Tuning a minibinder against a lipocalin-like protein

The target is a lipocalin-like domain-containing protein from Orbaceae, and the sequence shown may be one domain of it. The site lies mostly on beta strands, with some helix and loop residues, and mixes hydrophobic, polar and charged side chains. Every structure and outcome here is predicted, and none comes from measurement.

Target sequence: MKRIVLLGLACFVLFGCGEKKVTEEMLVGNWECTKTEQTAKWKNGTFQDFGEVISEKVLITYKKYDGMLMKGSGDDISKGNWITVSSTVAMQDVKNLGISESFRHYTSSKFEYISDKEYKYTKFIEIVFKGYSEEEQVDRNSRKKHEENCIKVEH

Starting design, a 64-residue minibinder: GERRFRVRIYDLQGKELDVVDLTESEVIEMDPKLRDWSADDLAGWFLLVLFEAGYDVKVYVEEI

The binder meets the target mainly through its second helix and nearby loops. Each design is made from the best design so far and compared with it.

The first design has tryptophan in place of Phe51, a helix residue resting against target Lys123, Phe124 and Ile125. It ranks higher, and the substitution is kept. Trp51 retains those neighbors, reaches target Thr107, Lys144 and His146, and hydrogen-bonds to the backbone of Phe124, while its own backbone bonds to Lys123. The larger ring and its NH donor, which phenylalanine lacks, probably explain the gain.

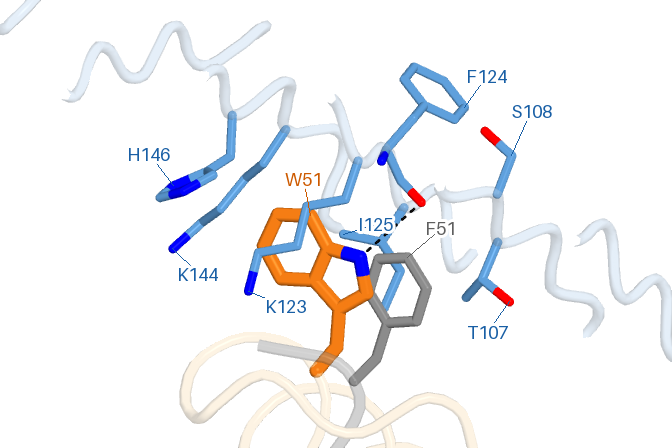
Tryptophan (orange) in place of Phe51 (gray), with target residues in blue, including Lys123, Phe124 and Ile125. The close-ups each come from a single predicted structure, whose polar contacts are dashed; only those that persist from model to model count as bonds in the text.

Next comes phenylalanine in place of Trp37, a loop residue lying against target Phe129 and Arg140. This is computed to be unfavorable. Phe37 only grazes target Tyr132, and binder Asp41 loses its contact with Phe129 and its salt bridge to Arg140. Tryptophan, which stays, seems to support this whole patch.

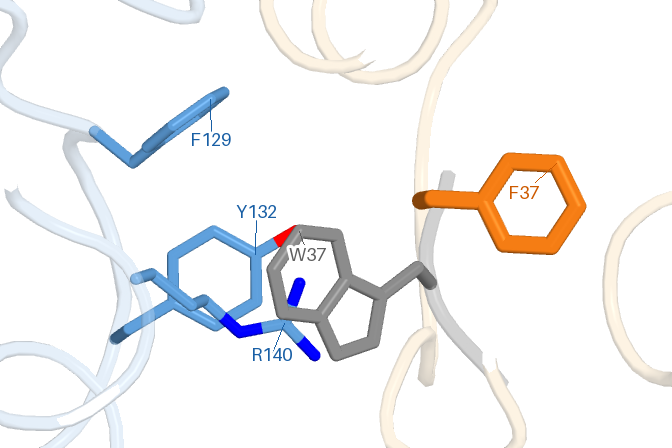
Phenylalanine in place of Trp37, with target Phe129, Tyr132 and Arg140.

On the helix, threonine goes in place of Asp41, which touches target Phe129, hydrogen-bonds to Tyr132 and pairs with Arg140. The design ranks far lower and is dropped. The binder sits differently, with Thr41 against target Met68 and its backbone bonded to Thr84, suggesting that the carboxylate helps fix the original orientation.

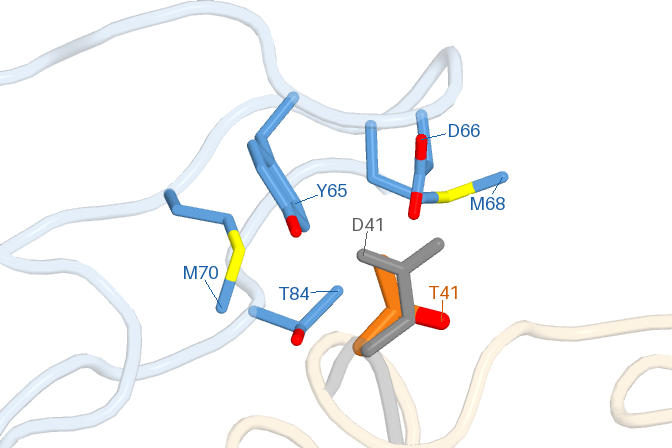
Threonine in place of Asp41, near target Met68 and Thr84, with the old binder laid onto the new pose.

Another design puts phenylalanine in place of Leu47, a helix residue contacting target His105 and Ile127. It is predicted to be very harmful, so leucine stays. The ring keeps His105 but trades Ile127 for target Thr107 and Ile125, and binder Trp51 loses target His146. Phenylalanine may crowd space that Trp51 uses.

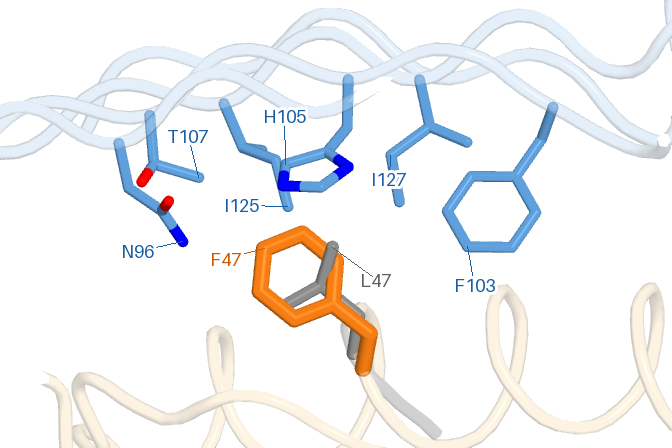
Phenylalanine in place of Leu47, with target His105, Thr107, Ile125 and Ile127.

Leucine in place of Asp41 then comes with serine in place of Asp56. Asp41 engages target Phe129, Tyr132 and Arg140, while Asp56, in a loop, hydrogen-bonds to target Thr88 and Ser109. The pair ranks lower and is discarded. Leu41 lies against both aromatic rings but cannot form the salt bridge, Ser56 scarcely reaches its partners, and binder Trp37 leaves Phe129 and Arg140. This design alone cannot separate the two effects.

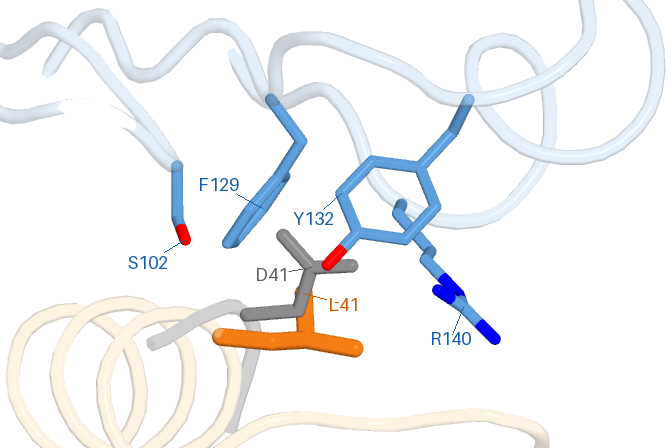
Leucine in place of Asp41, with target Phe129, Tyr132 and Arg140.

Valine in place of Asp41 again changes the partner of target Phe129, Tyr132 and Arg140. The result is computed to be strongly unfavorable. The binder shifts, bringing Val41 against target Tyr65 and Met68, with a backbone hydrogen bond to Thr84. Aspartate stays: all three replacements lack its charge, and the beta-branched valine and threonine may also suit the helix poorly.

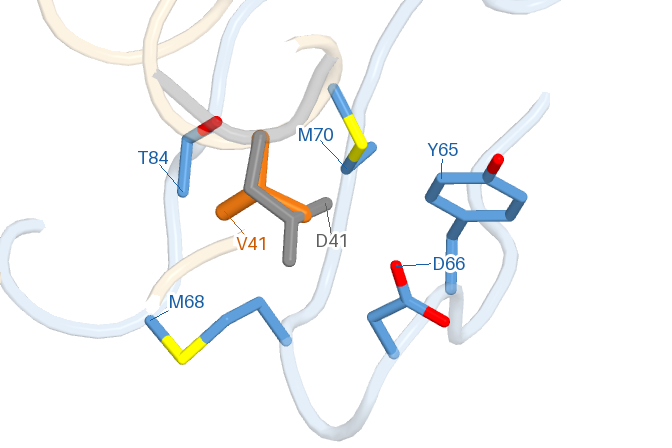
Valine in place of Asp41, near target Tyr65, Met68 and Thr84, with the old binder laid onto the new pose.

With leucine in place of Asp56, the hydrogen-bond partner of target Thr88 and Ser109, the design ranks about the same and is not adopted. Leu56 simply leans on Ser109. Those hydrogen bonds appear dispensable, which points to Leu41 as the likelier cost in the earlier pair.

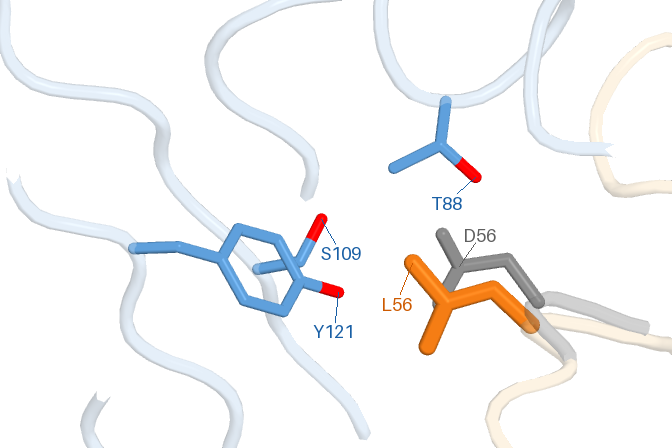
Leucine in place of Asp56, with target Thr88, Ser109 and Tyr121.

Isoleucine in place of Asp40 alters a helix residue that just brushes target Ser102 and Phe103. It is predicted to be harmful and is left out. Ile40 settles against both, but binder Ala43 loses Phe103 and binder Leu47 loses target Ile127. The branched side chain may gain its contacts at its neighbors' expense.

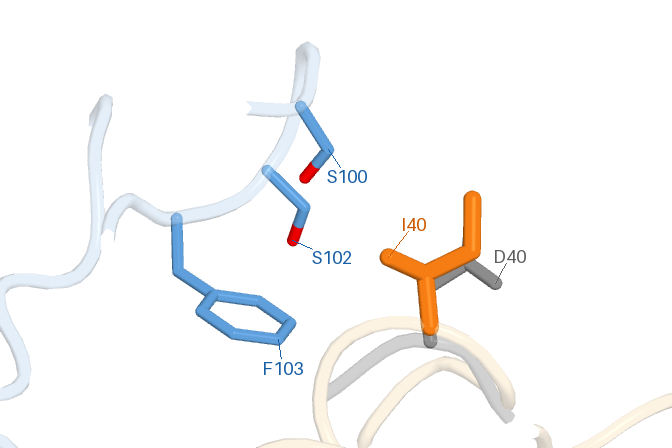
Isoleucine in place of Asp40, with target Ser102 and Phe103.

On the binder's third strand, glutamate goes in place of Lys58, which has only glancing contact with target Asn96. This is computed to be favorable and joins Trp51 in the best design so far. Glu58 hydrogen-bonds to target Asn96 and His105, probably because a carboxylate can accept bonds from their side chains, whereas charged lysine can only donate.

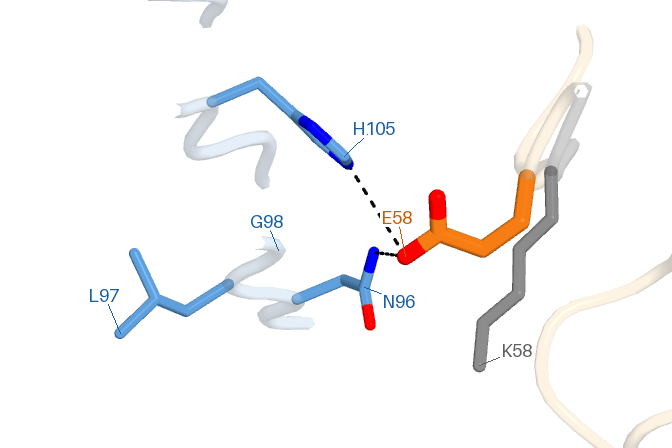
Glutamate in place of Lys58, with target Asn96 and His105.

Back on the helix, asparagine goes in place of Leu48, which sits against target Ile125 and Ser142. The design ranks far lower, and leucine stays. Asn48 touches target Ile127 and hydrogen-bonds to Ser142, but leaves Ile125, and binder Trp51 loses its bond to target Phe124. The new polar contact apparently cannot repay the lost hydrophobic fit.

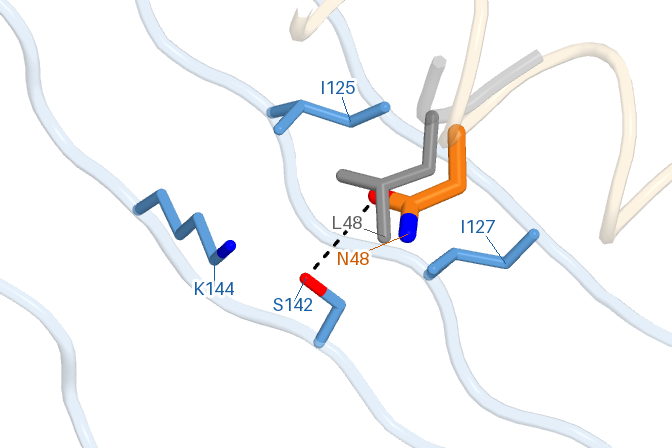
Asparagine in place of Leu48, with target Ile125, Ile127 and Ser142.

Histidine in place of Leu48, at the same contact with target Ile125 and Ser142, is predicted to be very harmful and is dropped. His48 only skims these residues and target Ile127 and Lys144. A flat, polar ring seems a poor match for the surface that leucine covers.

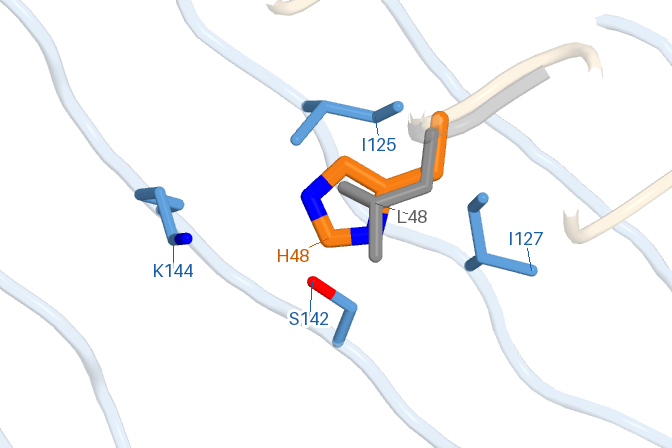
Histidine in place of Leu48, with target Ile125, Ile127, Ser142 and Lys144.

The next design combines lysine in place of Ser38, a loop residue with no lasting target contact, and alanine in place of Gly44, a helix residue that hardly reaches target Phe103, Ile127 and Phe129. It ranks higher, and both substitutions carry forward. Ala44 nestles against those hydrophobic residues, while Lys38 only grazes target Tyr132. Alanine's methyl plausibly fills a gap and steadies the helix, but neither substitution is tested alone, so the credit belongs to the pair.

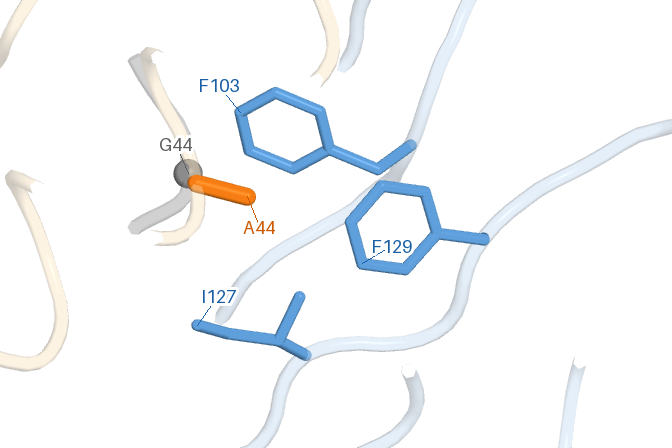
Alanine in place of Gly44, with target Phe103, Ile127 and Phe129.

Asparagine in place of Leu47 is then paired with lysine in place of Leu48. Both leucines contact target Ile125, and Leu47 also meets target His105. The combination is computed to be strongly unfavorable and is discarded. Asn47 keeps only faint contact, Lys48 stretches along target Ile125, Ile127 and Ser142, and binder Ala44 loses Ile127. Putting polar groups over hydrophobic surface is probably costly, though each substitution's share is unknown.

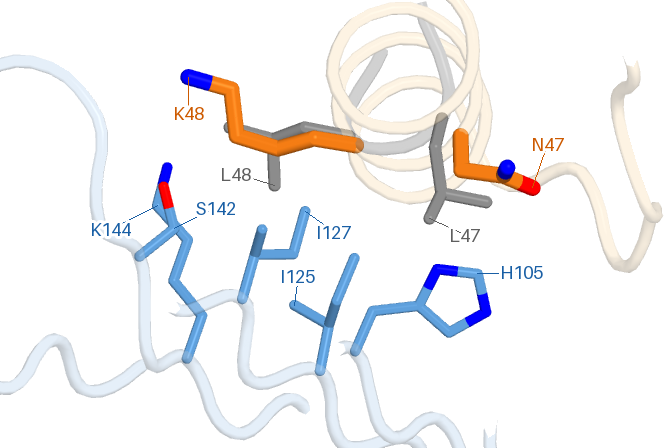
Asparagine in place of Leu47 and lysine in place of Leu48, with target His105, Ile125, Ile127 and Ser142.

Aspartate in place of Trp37 changes the loop residue that covers target Phe129 and Arg140. This design ranks far lower and is set aside. Asp37 finds no stable partner, and binder Asp41 loses Phe129 and its hydrogen bonds to target Ser102 and Tyr132. As with phenylalanine here, the likely cause is the missing broad ring, which a charge opposite to that of Arg140 does not replace.

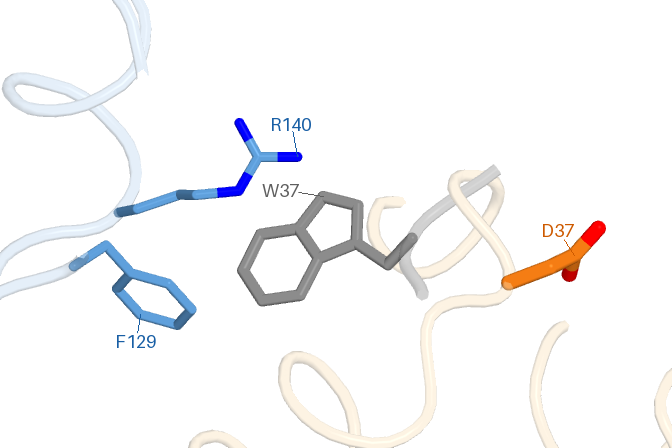
Aspartate in place of Trp37, with target Phe129 and Arg140.

Histidine in place of Asp40, at the fringe of target Ser102 and Phe103, is predicted to be harmless, with no gain to carry forward. His40 touches them just as lightly. The earlier penalty for isoleucine therefore probably reflects its shape more than the loss of charge.

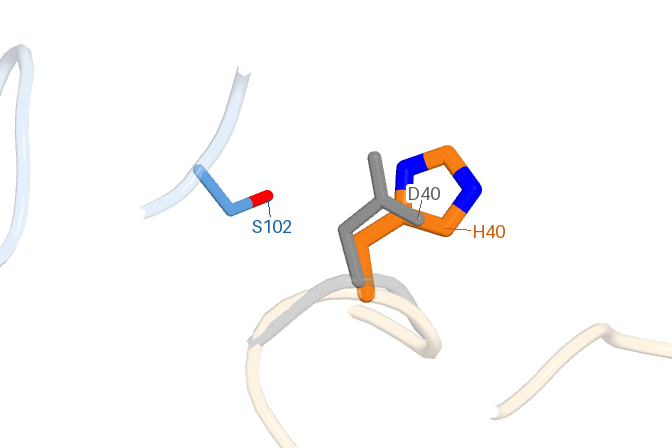
Histidine in place of Asp40, with target Ser102.

Threonine goes in place of Asp56, which hydrogen-bonds to target Thr88 and Ser109. The ranking is essentially unchanged, and aspartate stays. Thr56 keeps the bond to Thr88 but not to Ser109, again suggesting a tolerant position.

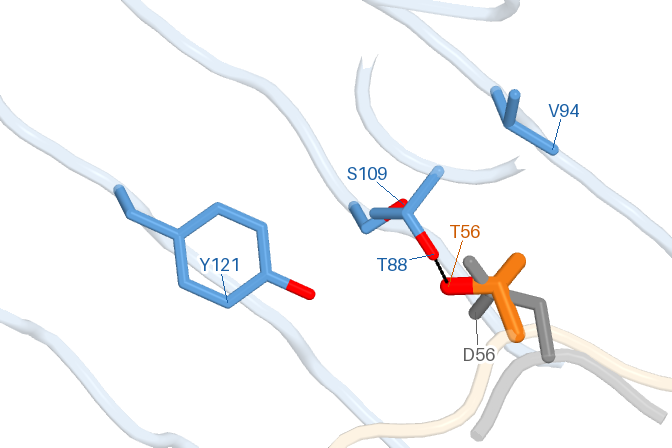
Threonine in place of Asp56, with target Thr88 and Ser109.

The best design overall carries Lys38, Ala44, Trp51 and Glu58. It ranks far higher than the start, and its interface is predicted with confidence.

Final sequence: GERRFRVRIYDLQGKELDVVDLTESEVIEMDPKLRDWKADDLAAWFLLVLWEAGYDVEVYVEEI

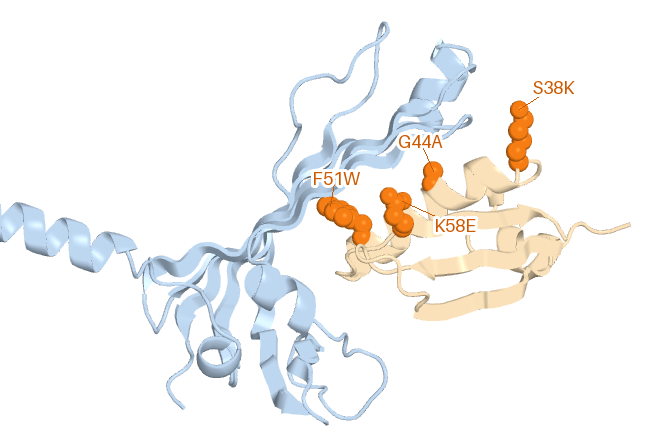
The final complex, with the target pale blue, the binder pale orange and side chains that differ from the start as orange spheres.

Against this target, the predictions favor a helix with a closely fitted hydrophobic face: Ala44 against target Phe103, Ile127 and Phe129, Leu47 and Leu48 over target Ile125, and Trp51 adding a broad ring and a hydrogen bond to the backbone of target Phe124. Around that face, they favor Trp37 and a carboxylate at binder position 41, both meeting target Phe129 and Arg140, and an acceptor such as Glu58 beside target Asn96 and His105. Binder position 56 is permissive, and position 40 tolerates histidine but not isoleucine. The predictions argue against shrinking Trp37, removing the charge of Asp41, putting phenylalanine at position 47, or making the leucine pair polar.